# Reading a nanobody interface through its substitutions

The starting design is a nanobody (VHH) of 118 residues, and it has no well-defined position on its target, a GFA family protein from Alphaproteobacteria. Nothing here has been assayed: all structures and effects on binding are a model's predictions.

Target sequence: MSAREPSCGCGRIRPHCSGAPVRISVCHRLECRKRAGSAFGAQARFLKANVETWGEPSAFARRGDEGSIATFRFCANCGSTVWRKADSDEERIAVAIGAFANPAFPQPRFSVYEARKRARVAFDERPPVEHER

Starting design: QVQLQESGGGLVQAGGSLRLSCAASAALSSYDTVGWYRQAPGKERAAAAAANSRGRTYAADSVKGRFTISRDNAKNTVYLQMNSLKPEDTAVYYCAAFHLFSSPGDYWGQGTQVTVSS

Folding the sequences together gives this model.
């Protein structure tokens, strides 16, 4: 089983992710873009049992539009957000794709909240991407 | 929620050993990570050694092979055995317990000073 060690920019927060992600998606919600500082958020979800970490990341909690709480863990030294946990998803952890810093990391298969997507953002459709408004 | 109290710090000569203890006011089994974090003068706090809820342990590269974390769940106590101490190990050592994969719940002890003289 392959394992990966994504990290924050300075390397102080380094979760250990075993196995393949169960879902890779981009998110066009405005709050996802603000948090990422980017045209979209991008996350790989892993089963919680496959993610281990020992660092001391800072936390920011936000209530989503549907009322659930999402907690974001970021590095207070370099500012990078490394993962998110939603209380509505007890079994999975969303790890920021950028934390892997790996051009060979698998491509997203899902693009969600596309009503908010910037028109000039496009994705390679090989393999196909599932688009959700 | 949990209170953590460190003990066992002090002054030791280079090459010596110390054992730090962290007594918890409640069971530590529900925390995702329990461990020891240190802050040297002029530096930011960083993990020295930690254990997760599945019993796997981590040690920073600078202490690997010299520091060993263990826990006694019956006593709600976490230990750090520090061997072959170096002046670079001089720091305040904090015991901490984290709920890293749920709502934030980061709990810290007050710290214990370890000073390693050359």
């Amino acid at each position: 089983m392959s394992a990966r060690e994504p990290s924050c920019g300075c390397g102080r927060i380094r979760p250990h992710c075993s196995g393949a992600p169960v879902r890779i998606s981009v998110c066009h919600r405005l709050e996802c873009r603000k948090r990422a500082g980017s045209a979209f958020g991008a996350q790989a979800r892993f089963l919680k049992a496959n993610v281990e970490t020992w660092g001391e990341p800072s936390a920011f909690a936000r209530r989503g539009d549907e009322g659930s709480i999402a907690t974001f863990r970021f590095c207070a030294n370099c500012g990078s957000t490394v993962w998110r946990k939603a209380d509505s998803d007890e079994e999975r952890i969303a790890v920021a794709i950028g934390a892997f810093a790996n051009p060979a990391f698998p491509q997203p298969r899902f693009s969600v909240y596309e009503a908010r997507k910037r028109a000039r953002v496009a994705f390679d459709e090989r393999p196909p991407v599932e688009h959700e408004r | 929620q949990v209170q953590l109290q460190e003990s066992g710090g002090g002054l030791v000569q280079a090459g010596g050993s110390l054992r730090l203890s962290c007594a918890a006011s409640a069971a530590l089994s529900s925390y995702d990570t329990v461990g020891w974090y240190r802050q040297a003068p002029g530096k930011e706090r960083a993990a020295a050694a930690a254990a997760n809820s599945r019993g796997r342990t981590y040690a920073a590269d600078s202490v690997k092979g010299r520091f060993t974390i263990s826990r006694d769940n019956a006593k709600n106590t976490v230990y750090l055995q520090m061997n072959s101490l170096k002046p670079e190990d001089t720091a305040v050592y904090y015991c901490a317990a984290f709920h890293l994969f749920s709502s934030p719940g980061d709990y810290w002890g007050q710290g214990t000073q370890v000073t390693v003289s050359s």

Residues are numbered sequentially along each chain, not by an antibody scheme. CDR1, CDR2 and CDR3 are the binder's variable loops.

## Design 1: N52Y

Q: What happens when N52Y puts an aromatic ring into the binder's CDR2?

A: The design ranks lower than the start. Neither version settles reliably on the target, so contacts cannot explain the difference. Asn52 stays.

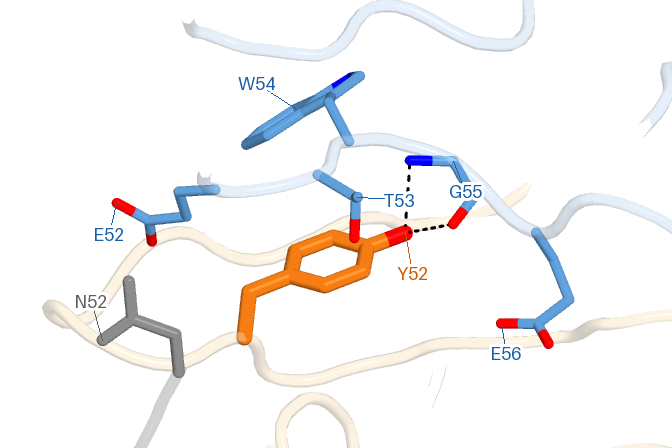
N52Y is shown with the old side chain in gray, the new one in orange, and target Glu52, Thr53, Trp54, Gly55 and Glu56 in blue. Each close-up shows one of several predicted models, with close polar atoms joined by dashes; only those that persist from model to model count as bonds in the text.

## Design 2: H99D

Q: How does a negative charge in CDR3, from H99D, compare with the start?

A: It gives a poorer predicted binder. Placement is uncertain with either histidine or aspartate, which leaves the cause open. The binder keeps His99.

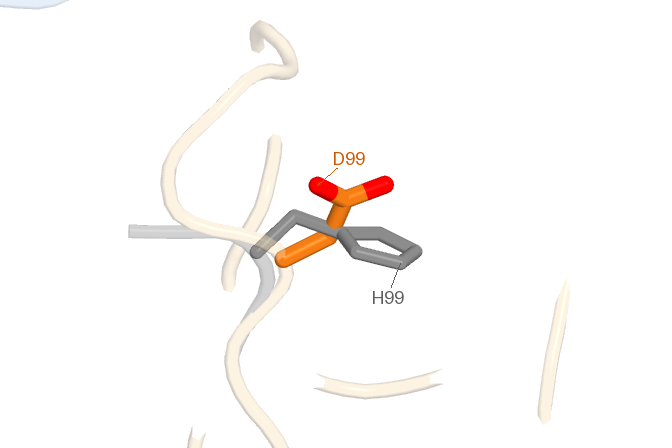
H99D is shown with the old binder laid onto the new pose and no target residue near enough to draw.

## Design 3: F101I

Q: F101I trades a CDR3 ring for a branched hydrophobic side chain. Does shape matter?

A: The substitution is expected to hurt, and it is dropped. Hydrophobicity alone may not be enough here, although neither design has a dependable interface to confirm that.

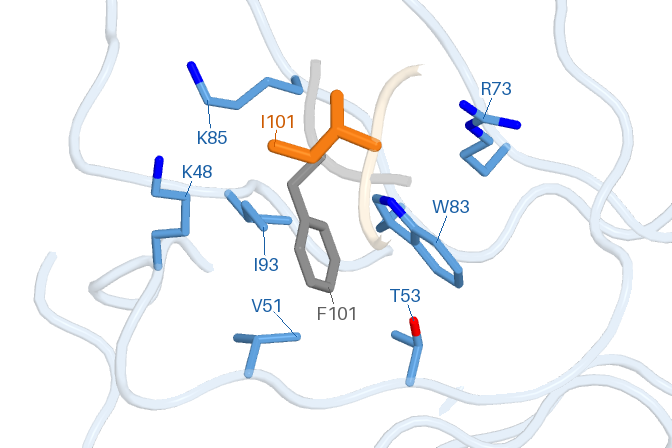
F101I appears with target Lys48, Val51, Thr53, Trp83 and Ile93.

## Design 4: R56D, T57I, S102Y, S103G

Q: What comes of combining R56D and T57I in CDR2 with S102Y and S103G in CDR3?

A: This ranks lower than the start, which remains the best design so far. Charge, bulk and flexibility all change together, and there is still no settled arrangement from which to read a cause.

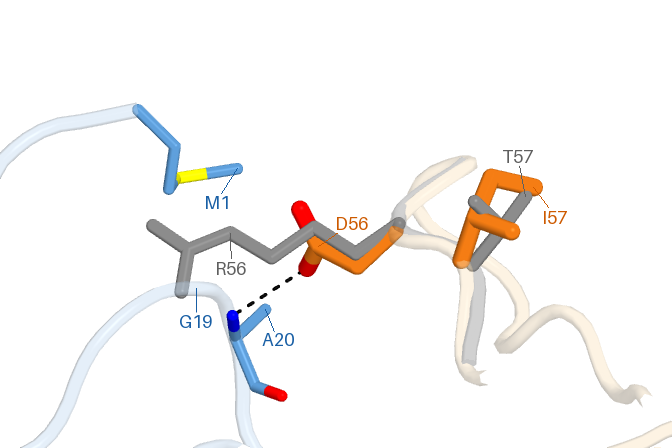
R56D and T57I appear with target Met1, Gly19 and Ala20, the old binder overlaid on the new pose.

## Design 5: Y58R

Q: Y58R replaces a CDR2 tyrosine with a long, positively charged side chain. What follows?

A: The result is a better predicted binder and becomes the best design so far. The nanobody now takes a definite position, with its Arg58 lying against target Trp54. Arginine's flat, charged end pairs well with aromatic rings, which may outweigh repulsion from nearby target Arg14.

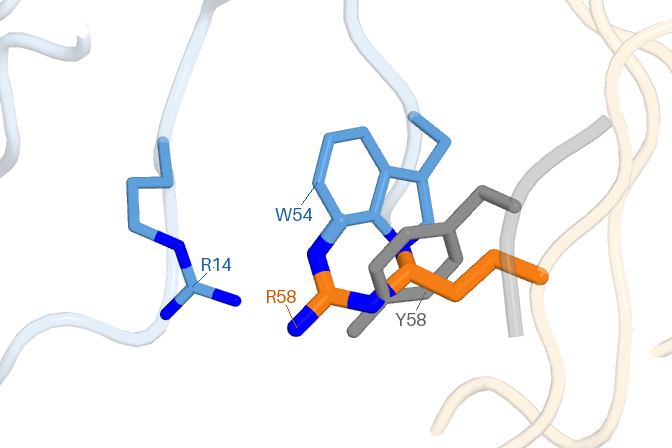
Y58R is shown beside target Arg14 and Trp54.

## Design 6: T33P, R56Y, R58E, S103I

Q: Building on design 5, what do T33P in CDR1, R56Y and R58E in CDR2, and S103I in CDR3 do?

A: Together they are expected to hurt greatly, and none is kept. Beforehand, binder Arg56 forms a salt bridge with target Glu52, binder Arg58 rests on target Trp54, binder Ser103 hydrogen-bonds to target Asp87, and binder Thr33 grazes target Thr53. Afterwards no reliable placement remains. Losing both arginines plausibly matters, but no single substitution can be blamed.

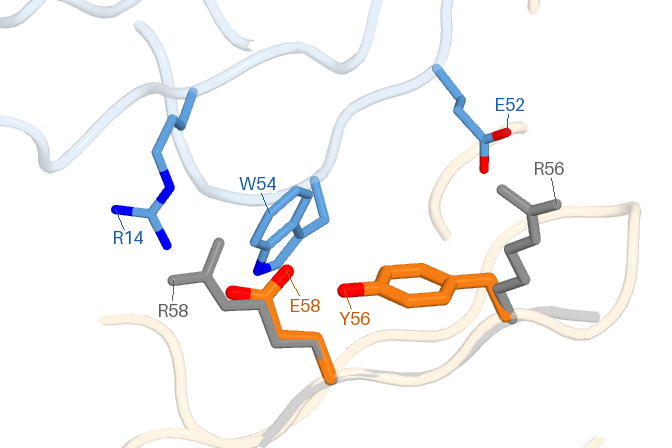
R58E and R56Y are overlaid on the earlier pose with target Arg14, Glu52 and Trp54.

## Design 7: F98S, L100Q, F101R, D106R

Q: How does a more polar, more positive CDR3 fare, with F98S, L100Q, F101R and D106R?

A: It ranks far lower than design 5, which stands. In that design, binder Leu100 nestles against target Thr53, Pro57 and Trp83, and binder Phe101 against target Lys48, Val51, Thr53, Trp83 and Ile93. Binder Phe98 leans on target Glu56, while binder Asp106 pairs with target Arg73.

The variant has no clear position. Polar side chains probably suit this largely hydrophobic patch badly, and the charge reversal could add repulsion, though these effects are not separated.

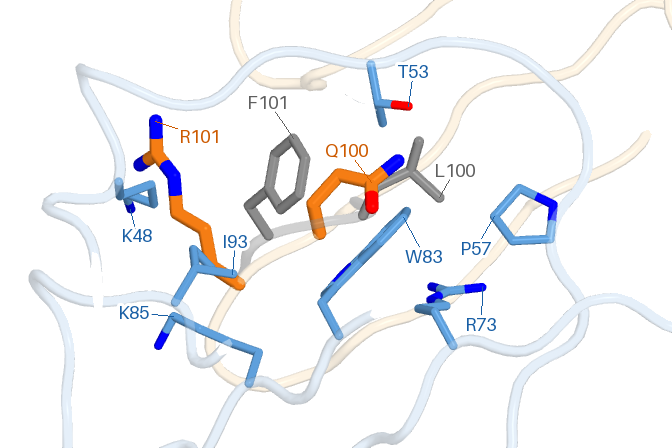
F101R and L100Q are overlaid on the earlier pose with target Lys48, Thr53, Pro57, Trp83 and Ile93.

## Design 8: N52R

Q: What does another positive charge in CDR2, from N52R, bring?

A: It makes a poorer predicted binder than design 5 and is discarded. Binder Asn52 hydrogen-bonds to target Glu52, so arginine might seem a natural salt-bridge partner. Instead the placement becomes uncertain, perhaps because its long, charged side chain fits badly near binder Arg54 and Arg56.

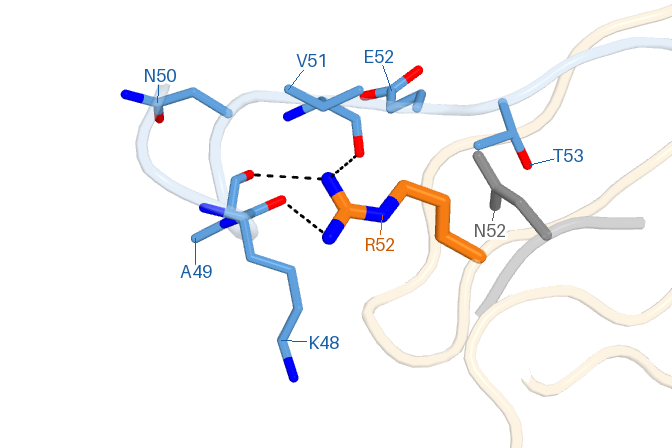
N52R appears with the target stretch from Lys48 to Thr53.

## Design 9: R58K, F101L, S102M, G105P

Q: R58K preserves a CDR2 charge and F101L keeps a CDR3 position hydrophobic. What happens when S102M and G105P join them?

A: The design ranks far lower than design 5, so all are dropped. Binder Ser102 and Gly105 only brush target Lys85 and Arg73, respectively, whereas binder Arg58 and Phe101 sit against the target's tryptophans. The variant loses its defined position. Removing those flat side chains could be responsible, as could proline's restriction of the backbone.

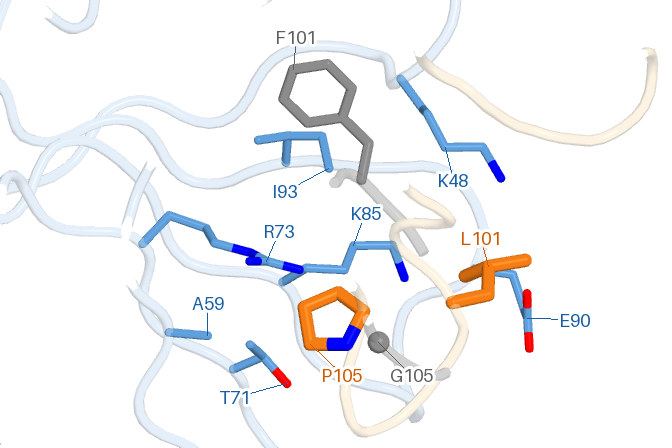
F101L and G105P are overlaid on the earlier pose with target Lys48, Thr71, Arg73, Lys85 and Ile93.

## Design 10: R54K, R56Y, F98R, S102E

Q: Suppose CDR2 takes R54K and R56Y while CDR3 takes F98R and S102E. Which way does the prediction move?

A: This is a far poorer predicted binder, and design 5 remains the best design so far. The substitutions remove the salt bridge from binder Arg56 to target Glu52 and the binder ring beside target Glu56. They also alter the residues meeting target Ala49 and Lys85. With no trustworthy new arrangement, their shares of the loss are unknown.

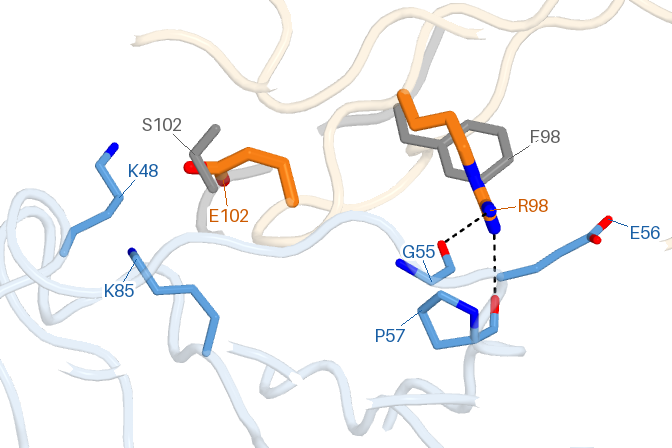
F98R and S102E appear with target Lys48, Gly55, Glu56, Pro57 and Lys85.

## Design 11: A50S, R54S, R58L, F101Y

Q: What about A50S, R54S and R58L in CDR2, together with F101Y in CDR3?

A: The set is expected to hurt badly relative to design 5 and is not kept. Before the change, binder Ala50 skims target Trp54, binder Arg58 lies against it, and binder Arg54 hydrogen-bonds to the backbone of target Ala49. Afterwards the placement is unresolved. The lost arginines may be costly, and so may a hydroxyl in binder Phe101's hydrophobic surroundings.

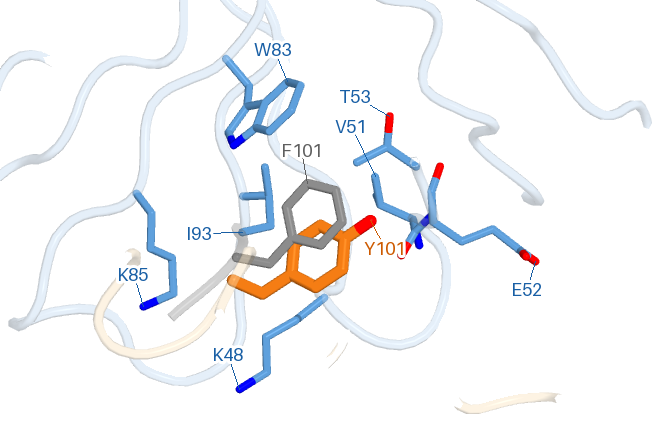
F101Y is overlaid on the earlier pose with target Lys48, Val51, Thr53, Trp83 and Ile93.

## Design 12: R58V

Q: R58V alone makes this CDR2 position small and uncharged. How does it compare with design 5?

A: It ranks lower, so Arg58 stays. Valine removes the like charge near target Arg14, yet the binder no longer sits in a definite way. Valine is probably too short to reproduce arginine's contact with target Trp54.

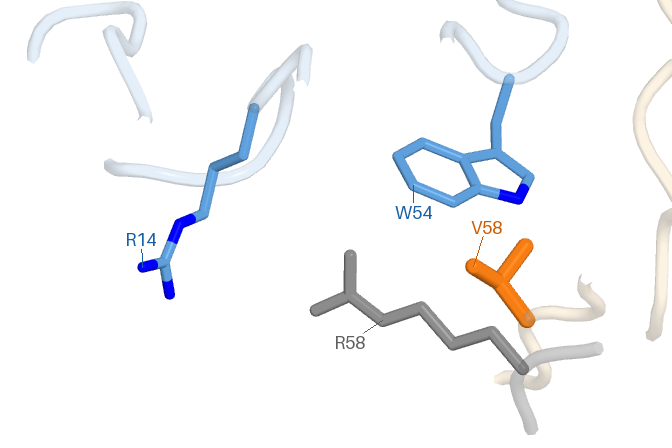
R58V is shown beside target Arg14 and Trp54.

## Design 13: F98V

Q: What is the effect of shrinking a CDR3 side chain with F98V?

A: A poorer predicted binder than design 5 results, and Phe98 is retained. Its ring rests against target Glu56, while the valine version has no secure placement. Even a charged residue offers carbon atoms to pack against, and valine may not reach them.

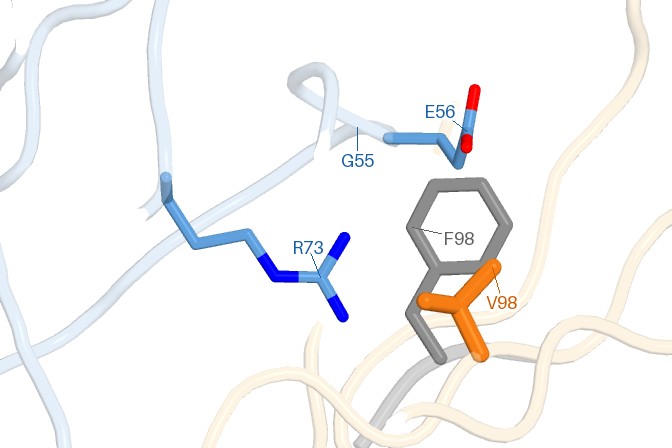
F98V appears with target Gly55, Glu56 and Arg73.

## Design 14: R54K

Q: Does it matter which positive residue this CDR2 position carries, when R54K comes alone?

A: The design ranks about the same as design 5, which stays the best design so far. Binder Lys54 keeps the hydrogen bond to the backbone of target Ala49 but loses arginine's packing against that residue. That packing therefore seems to contribute little.

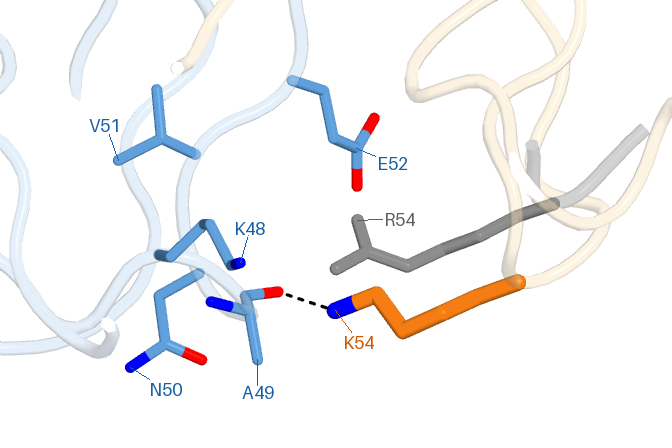
R54K appears with the target stretch from Lys48 to Glu52.

## Design 15: N52Y

Q: What does N52Y do in CDR2 now that the binder carries Arg58?

A: It gives a far better predicted binder than design 5 and is carried forward. Where binder Asn52 hydrogen-bonds to target Glu52, Tyr52 lies against that glutamate and hydrogen-bonds to the backbone of target Thr53. A backbone hydrogen bond from binder His99 to target Arg73 is lost.

The same substitution ranks lower in design 1, and the two backgrounds differ only at binder position 58. Arg58 may establish an arrangement in which the tyrosine can use both its ring and its hydroxyl.

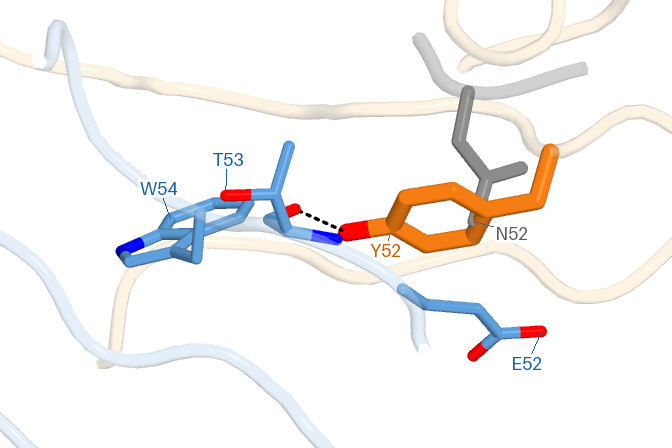
N52Y is shown beside target Glu52, Thr53 and Trp54.

## Design 16: T33E, R54N, P104G, D106N

Q: How does design 15 respond to T33E in CDR1, R54N in CDR2, and P104G and D106N in CDR3?

A: The combination is expected to help and becomes the best design so far. Binder Glu33 turns a glancing contact with target Thr53 into a hydrogen bond. Binder Asn54 replaces packing against target Ala49 with hydrogen bonds to its backbone and to target Glu52. Binder Pro104 has no steady partner, whereas the Gly104 backbone bonds to target Arg73. Binder Asn106 gives up the salt bridge to that arginine for hydrogen bonds to target Glu56 and the backbone of target Pro57.

Elsewhere, binder Tyr52 gains contact with target Thr53, and binder Arg58 with target Glu52. Binder Arg45 loses its salt bridge to target Glu56, and binder Ala50 its packing against target Trp54. The new hydrogen bonds plausibly outweigh the losses, but the credit belongs to the whole set.

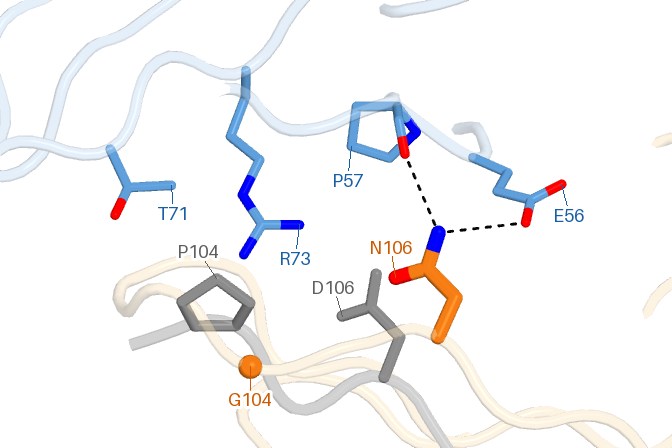
D106N and P104G appear with target Glu56, Pro57, Thr71 and Arg73.

## Design 17: R58E

Q: What does reversing a CDR2 charge with R58E do to design 16?

A: The design ranks lower, and Arg58 is kept. Despite sitting near target Arg14, the binder's arginine forms a salt bridge with target Glu5, hydrogen-bonds to the backbones of target Arg14 and Glu52, and lies against target Glu52 and Trp54.

Binder Glu58 pairs with target Arg14 and still meets Trp54, but gives up the rest. Binder Glu33 and Asn54 also lose hydrogen bonds, and Leu100 loses some packing, while binder Tyr37, Ala50 and Phe101 gain some. An attractive charge pair apparently does not repay the wider network.

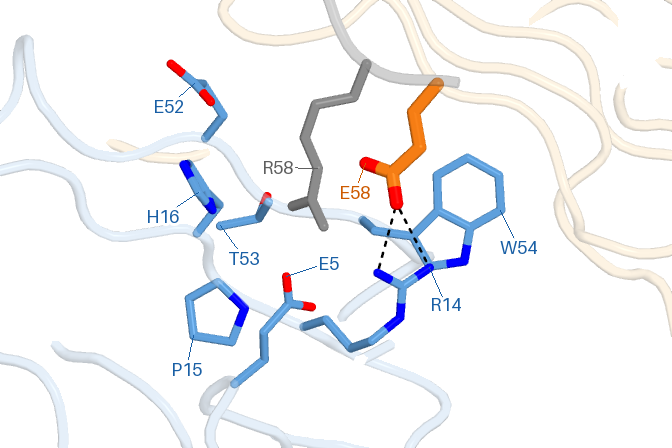
R58E appears with target Glu5, Arg14, Glu52 and Trp54.

## The final design

Design 16 is the best overall, carrying T33E, N52Y, R54N, Y58R, P104G and D106N. It ranks far higher than the start, and its interface is predicted with confidence.

Final sequence: QVQLQESGGGLVQAGGSLRLSCAASAALSSYDEVGWYRQAPGKERAAAAAAYSNGRTRAADSVKGRFTISRDNAKNTVYLQMNSLKPEDTAVYYCAAFHLFSSGGNYWGQGTQVTVSS

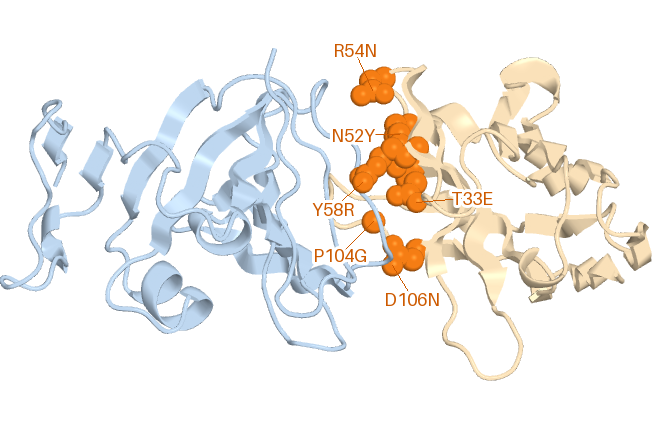
The whole final complex has the target in pale blue, the binder in pale orange, and side chains that differ from the start as orange spheres.

## What this target wants from a binder

The predictions favor a CDR2 that covers target Glu52, Thr53 and Trp54. The clearest evidence supports arginine at binder position 58 and, with that in place, tyrosine at 52, both of which combine a flat surface with hydrogen bonding. Binder Arg56 adds a salt bridge to target Glu52, though it is never changed alone. Binder position 54 seems more tolerant, with arginine, lysine and asparagine each able to bond to the backbone of target Ala49.

In CDR3, the predictions favor phenylalanine at 98, against target Glu56, and at 101, which joins binder Leu100 on the patch around target Trp83. The loop's backbone bonds to target Arg73, and binder Gly104 and Asn106 are favored as a group with Glu33 and Asn54. The binder's framework also takes part: Ala47 and Ala60 meet target Trp54, Tyr37 meets target Gly55, Trp108 meets target Glu56, and Glu44 pairs with target Arg12.

The predictions argue against smaller aliphatic residues at binder positions 98 and 101, arginine at 52, and tyrosine, valine or glutamate at 58. They also disfavor combinations that strip CDR2 of Arg56 and Arg58 or make the hydrophobic residues of CDR3 polar.